# A minibinder on the helical face of a DUF4806 protein

The surface covered by the starting binder lay mostly along one helix near the target's C-terminus, where an alanine and a phenylalanine sat among lysine, arginine and glutamine side chains, with a polar patch alongside. The target was a DUF4806 domain-containing protein from the aphid tribe Macrosiphini, possibly a single domain of it.

Target sequence: MMLDKIFNQLNNQTNSNGDSHSLNHYDIPHITNANDLNEWEDTIKDSSYLSKIAQQLSLMGGHSISETVRKLMQRLFSDTFLVDYSFIGFKGKKTFSNLRSCDLIKLAVRKVPLFQNASDNEIEKPLKSFMAQASARLKFKTKVIPSTNSENTDSEKDL

Starting binder: SRKERNEARFEELKALAKELLASGDKEGGKEVALAFGLLMQDVFNNMDGDDYDELSEEDAEFVVDFYDKYYENQ

The binder had 74 residues in three helices. Helices 2 and 3 lay against the target's Gln133 to Lys141, and the loop connecting them reached toward the target's Ser66 and Arg70. Every structure here was predicted, and every outcome came from comparing modelled interfaces, with nothing measured. Each step made one or more swaps in the current lead, the best design up to that point, and was judged against it.

## Helix 1 and the surroundings of the target's Phe140

Step 1, Leu16Lys, scored level with the starting design. Neither side chain made a consistent contact with the target from this spot in helix 1. In the binder's loop, Asp50 left the target's His63 and Glu54 lost its bonds to the target's Ser66 and Arg70, at no apparent cost. The swap was not kept.

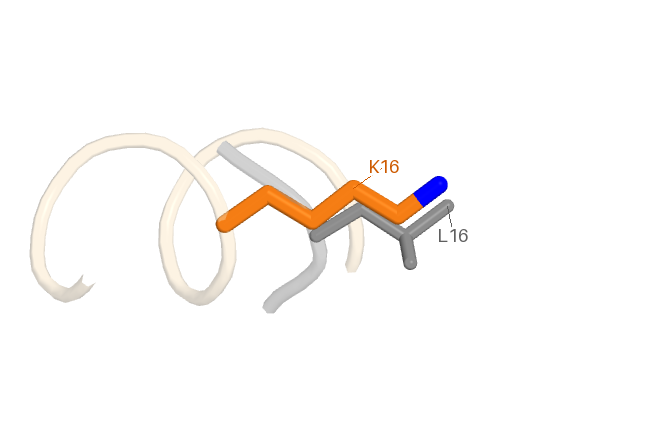
Leu16Lys, with no target residue near enough to draw; in the close-ups the old side chain is gray, the new one orange and target residues blue. Each close-up shows one of several predicted models, with close polar atoms joined by dashes; a bond that most other predictions lack is treated as absent in the text.

Tyr67Met, in step 2, gave a much poorer predicted binder and was discarded. The tyrosine in helix 3 had rested against the target's Lys139 and Phe140, whereas with methionine the binder could not be placed reliably. A flat ring can cover both a lysine's hydrocarbon stem and another ring, and a flexible thioether was probably a poor substitute.

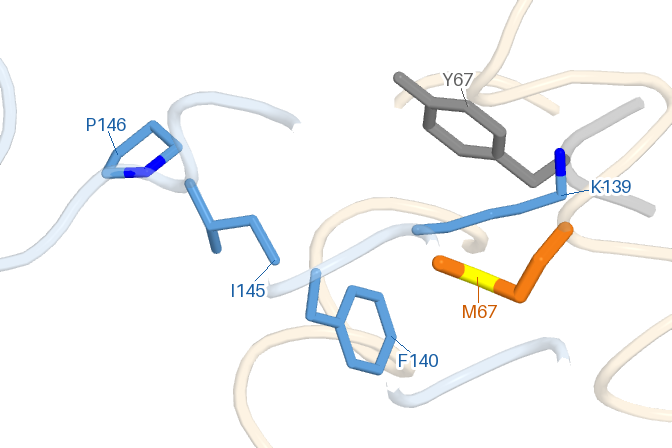
Tyr67Met beside the target's Lys139, Phe140, Ile145 and Pro146.

The calculation was indifferent to Met47Asp in step 3. Met47, in helix 2, had leaned on the target's Arg137, and the aspartate found no regular partner despite that nearby positive charge. The binder's Tyr52 lost a hydrogen bond to the target's Gln133, while its Asp53 gained one to the target's Ser66. The methionine contact seemed dispensable, but the starting design remained the current lead.

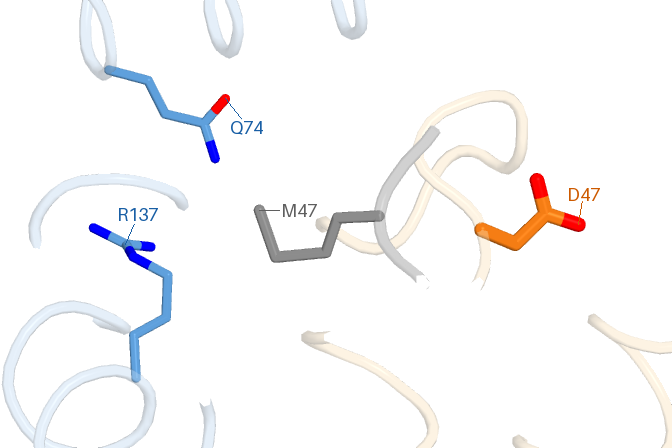
Met47Asp with the target's Gln74 and Arg137.

Step 4 introduced Gln41Glu, which was expected to reduce affinity and was dropped. Gln41 had lain against the target's Phe140 from helix 2, and the glutamate variant yielded no trustworthy binding geometry. The two side chains are almost the same shape, so the likely trouble was exchanging a neutral amide, which can donate hydrogen bonds, for a charged group that only accepts them.

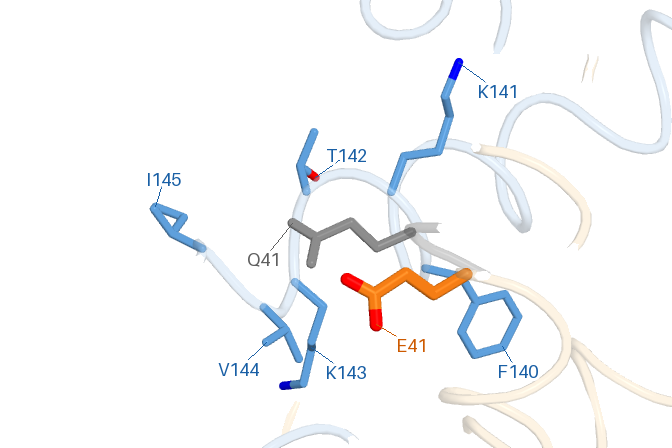
Gln41Glu and the target's stretch from Phe140 to Ile145.

## The first half of helix 2

Leu38Arg + Glu72Pro, in step 5, outperformed the starting design in silico and became the current lead. Leu38 had only grazed the target's Leu159. The arginine lay along Ile145 and Ser147 in the target's C-terminal tail and hydrogen-bonded to the backbone of Pro146, a job suited to its long stem and polar tip. The binder's Gln41 also gained a bond to the target's Phe140 backbone, although its Glu54 lost the salt bridge to Arg70. Position 72 had no lasting target contact before or after. The arginine was the more obvious explanation, but neither swap was tested alone.

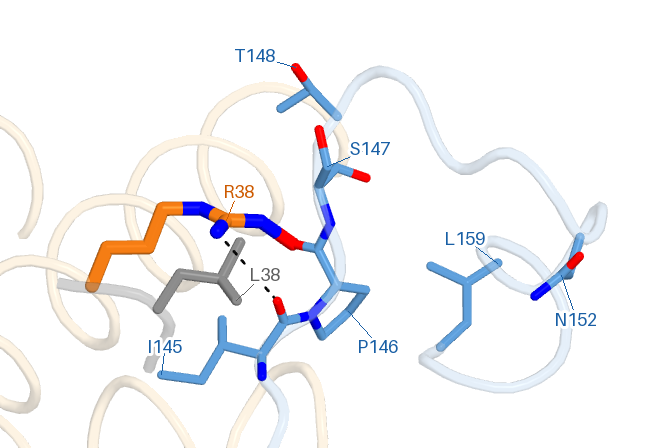
Leu38Arg with the target's tail, including Ile145, Pro146, Ser147 and Leu159.

In step 6, Gly37Ala scored above the current lead and was carried forward. Glycine had scarcely reached the target's Phe140 and Ile145, and the added methyl group packed against both. The binder's Gln41 picked up a bond to the target's Lys141 backbone, while its Arg38 lost the one to Pro146. Alanine plausibly filled a small hydrophobic gap, and it may also have steadied the helix.

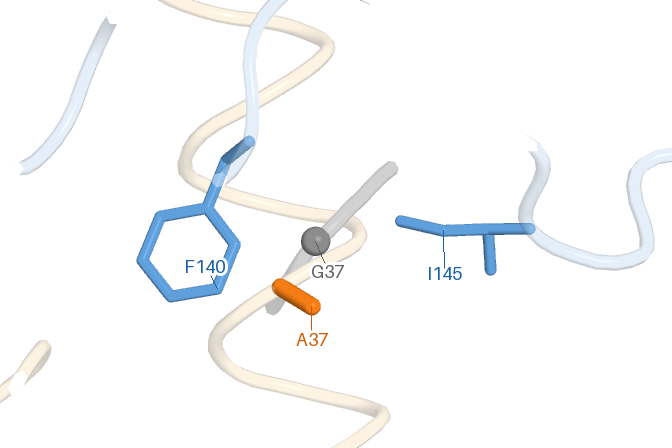
Gly37Ala next to the target's Phe140 and Ile145.

Glu31Ile followed in step 7 and left predicted affinity about unchanged. Neither residue engaged the target consistently from this earlier part of helix 2, so the new hydrophobic surface had no evident use. The binder's Arg38 regained its bond to the target's Pro146 backbone, but the swap was not adopted.

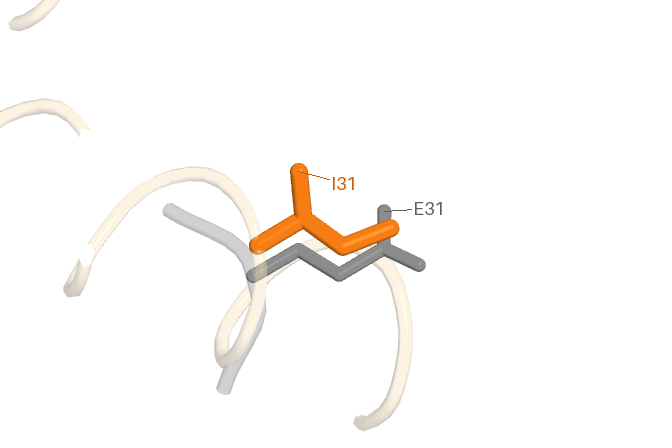
Glu31Ile, with no target residue close enough to be shown.

## The connecting loop and the middle of helix 2

Step 8, Asp53Asn, was neither favored nor disfavored by the calculation. Both side chains merely brushed the target's Gln133 from the loop, which suggested that the charge here mattered little. Asp53 stayed.

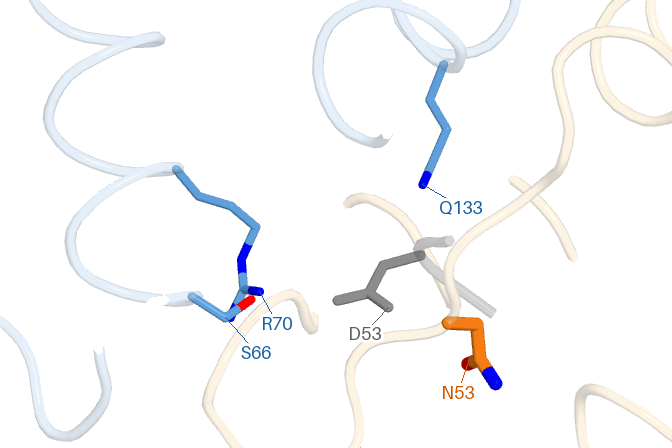
Asp53Asn near the target's Ser66, Arg70 and Gln133.

The pair Gln41Ala + Val64Thr underperformed in silico in step 9 and was set aside. In the current lead, Gln41 hydrogen-bonded to the target backbone at Phe140, Lys141 and Lys143 and lay against Ile145. Alanine kept only a glancing contact with Phe140. In helix 3, Val64 had covered the target's Ala136, while threonine met Lys139 instead. Losing the amide would fit the glutamate result, though the more polar residue at 64 could have shared the blame.

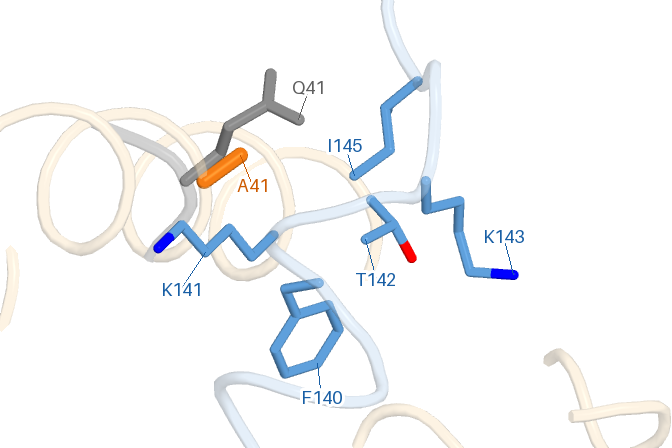
Gln41Ala with the target's Phe140, Lys141, Thr142, Lys143 and Ile145.

Met40Ser, in step 10, scored below the current lead and was rejected. Both residues touched the target's Phe140, so the contact partners alone did not explain the drop. A small polar serine presumably covered that ring less well than a long, nonpolar methionine.

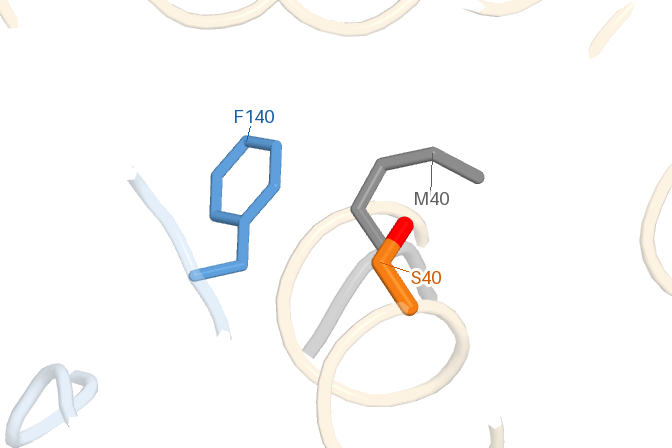
Met40Ser beside the target's Phe140.

With Phe44Asn in step 11, the design performed much as before in silico. The phenylalanine had spread across the target's Gln133, Ala136, Arg137 and Lys141. Asparagine kept the Arg137 contact and bonded to the Ala136 backbone. The binder's Gln41 lost its backbone bonds, but helix 3 settled closer, with Ala60 on the target's Ala132 and Gln133, and Val64 on its Ser135. These gains may have offset the losses. Phe44 was retained.

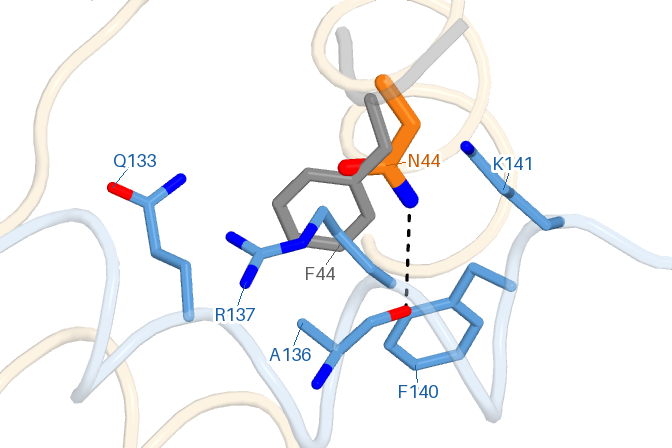
Phe44Asn among the target's Gln133, Ala136, Arg137, Phe140 and Lys141.

## Helix 3 and the neighboring helices

Step 12 made the swap Glu57Trp, and the result was an equally good predicted binder. Glu57, early in helix 3, had touched the target's Ala132, and tryptophan extended that contact to Lys91 and Lys93. The binder's loop backbone also gained bonds to the target's Ser129 and Gln133. The contacts did not explain why this brought no benefit, and the current lead stood.

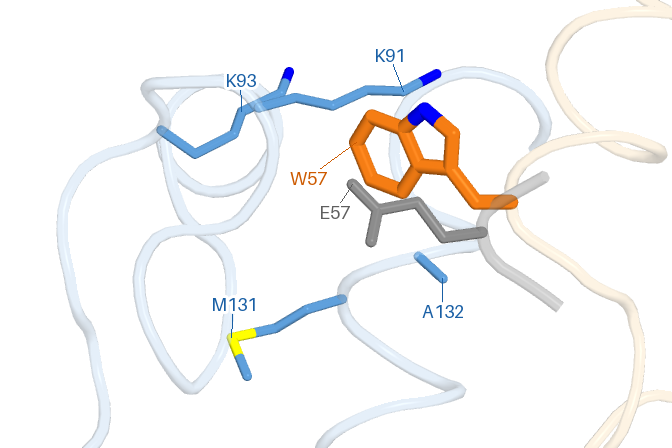
Glu57Trp with the target's Lys91, Lys93, Met131 and Ala132.

Ser56Asp + Ala60Tyr, in step 13, was expected to enhance affinity, and both swaps entered the current lead. Ala60 had only just reached the target's Ala132 and Gln133. Tyrosine packed against both and hydrogen-bonded to Gln133, suiting a patch that is partly nonpolar and partly polar. Ser56 had lacked a partner, and Asp56 just skimmed the target's Ala132. The binder's Glu57 gained contact with the target's Phe90, while its Leu55 left Gln133. The tyrosine looked like the main contributor, although its effect was not isolated.

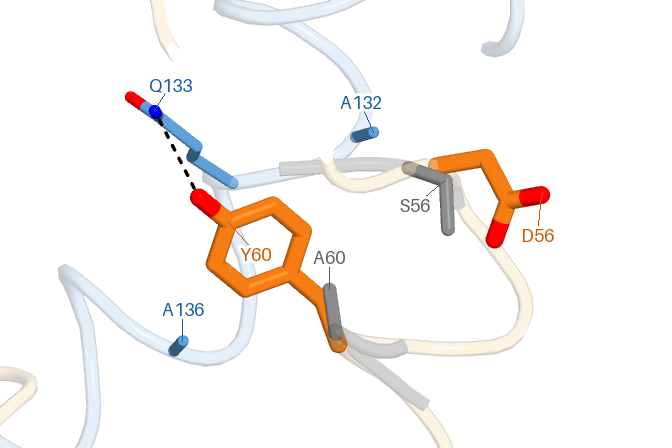
Ala60Tyr and Ser56Asp with the target's Ala132, Gln133 and Ala136.

Step 14 applied Phe44Asn to this new background, where it was strongly disfavored by the calculation and was not kept. Of the phenylalanine's partners on the target, only Arg137 remained, and the earlier bond from asparagine to Ala136 did not appear. The binder's Met40 reached the target's Ala136, but its Gln41 and Asn45 both lost their bonds to the Lys141 backbone. Perhaps, with tyrosine at 60, helix 3 could no longer move in to compensate as it seemed to in step 11.

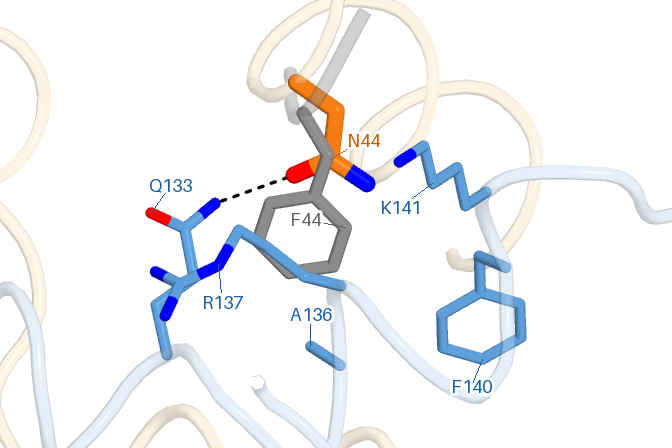
Phe44Asn with the target's Gln133, Ala136, Arg137, Phe140 and Lys141.

In step 15, Leu16Lys + Ser23Ala scored far below the current lead and was abandoned. Neither helix 1 position held a steady target contact before or after, yet the binder's Glu57 left the target's Phe90 and its Val64 left Lys139. These small changes hardly accounted for the result. Leu16Lys had been neutral in an earlier background, so the cause could have been Ser23Ala, the combination, or the changed context.

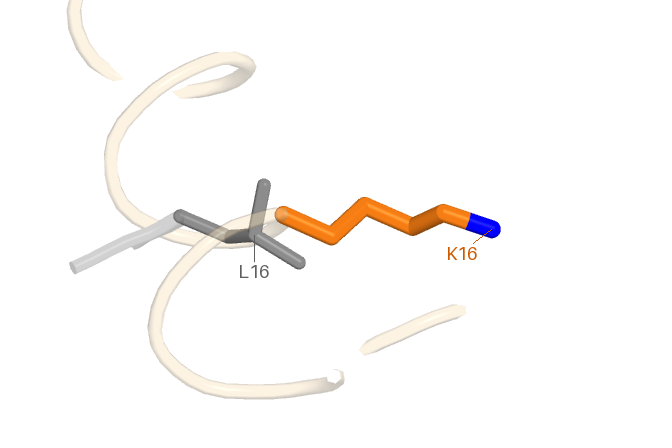
Leu16Lys, with no target residue within drawing distance.

## Aromatic and polar side chains around the interface

Tyr67Phe, in step 16, made no appreciable difference to predicted affinity. Phenylalanine met the same target residues as tyrosine: Lys139, Phe140 and Lys143. Elsewhere, the binder's Asp51 gained a salt bridge to the target's Arg70, and its Gln41 traded the Lys141 bond for contact with Phe140. Together with the methionine result, this suggested that the ring mattered and the hydroxyl did not. Tyr67 remained.

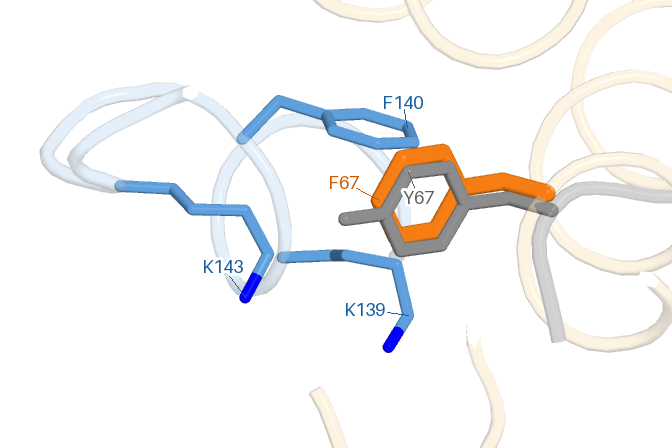
Tyr67Phe against the target's Lys139, Phe140 and Lys143.

Step 17 combined Gln41Val + Glu61Trp and underperformed badly in silico, so neither was kept. Valine could not make glutamine's bonds to the target backbone and only brushed Phe140 and Ile145. The binder's Phe44 and Asn45 also lost their hold on the target's Lys141. In helix 3, Glu61 gave up a salt bridge to the target's Lys91, and tryptophan lay against Lys93 instead. Either swap could have contributed, but every design lacking the amide at 41 had now fared worse.

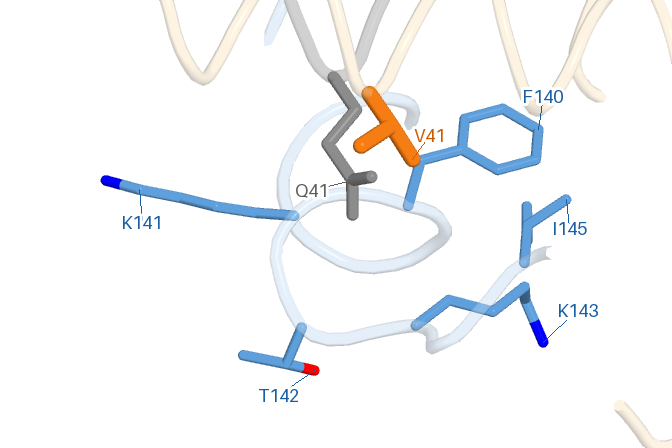
Gln41Val with the target's Phe140 to Lys143 and Ile145.

Glu61Gln alone, in step 18, scored on a par with the current lead and was not taken up. The salt bridge to the target's Lys91 disappeared, and glutamine made only light contact with Ser135. That ion pair evidently added little, which pointed to the valine or the tryptophan's bulk as the problem in the previous step.

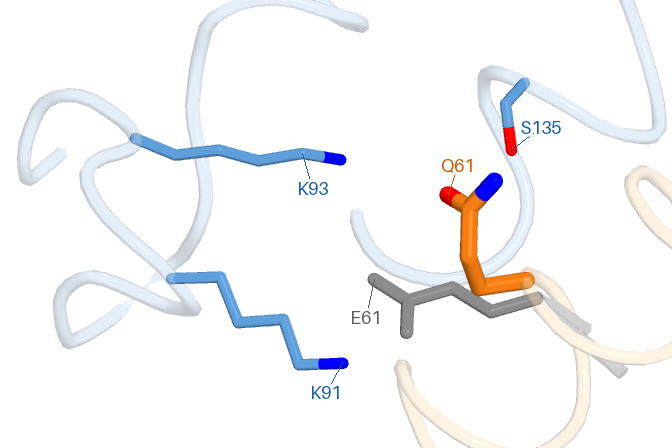
Glu61Gln near the target's Lys91, Lys93 and Ser135.

Step 19, Tyr52Phe, was favored by the calculation and was adopted. The tyrosine had rested on the target's Pro126, while phenylalanine only skirted Ser129 and Gln133. Around it, the binder's Gly49 backbone bonded to the target's Gln133, Asp50 formed a salt bridge with Arg70, and Tyr60 reached Ala136. The binder's Met47 and Val64 lost contact with the target's Arg70 and Lys139, respectively. The benefit was probably indirect, with the loop seating differently once the hydroxyl was gone.

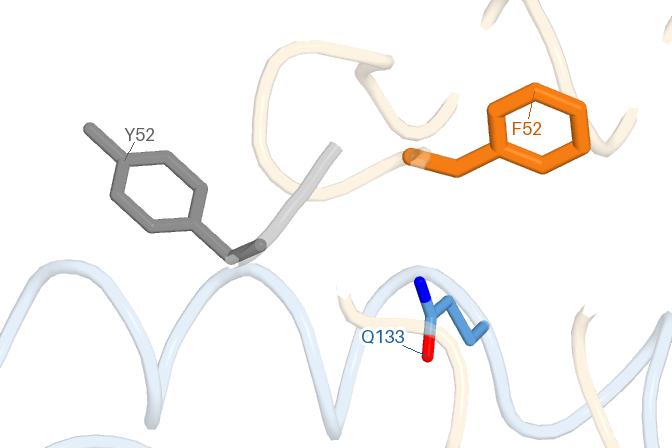
Tyr52Phe near the target's Gln133, with the old binder laid onto the new pose.

## What the target wants

The best design carried Gly37Ala + Leu38Arg + Tyr52Phe + Ser56Asp + Ala60Tyr + Glu72Pro. It was a far better predicted binder than the start, with a confidently modelled interface.

Final binder: SRKERNEARFEELKALAKELLASGDKEGGKEVALAFARLMQDVFNNMDGDDFDELDEEDYEFVVDFYDKYYPNQ

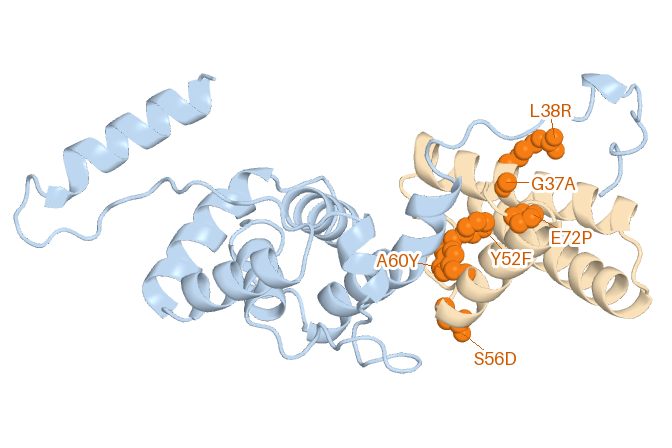
The final complex, with the target pale blue, the binder pale orange and side chains that differ from the start as orange spheres.

The predictions favored a nonpolar collar around the target's Phe140: alanine over glycine at binder position 37, methionine over serine at 40, and an aromatic ring at 67. Beside these, they favored glutamine at 41, bonding to the target's exposed backbone, and phenylalanine at 44 across the target helix. Arginine at 38 along the target's tail and tyrosine at 60 over its Ala132 and Gln133 each belonged to a favored pair, and phenylalanine was preferred in the loop at 52.

The calculations argued against putting a charge or a short hydrophobe at 41, or removing the ring at 67. Changes at binder positions 31, 47, 53 and 57, and loss of the charge at 61, made little predicted difference. Even so, as position 44 showed, a swap tolerated in one design could be strongly disfavored once its neighbors had changed.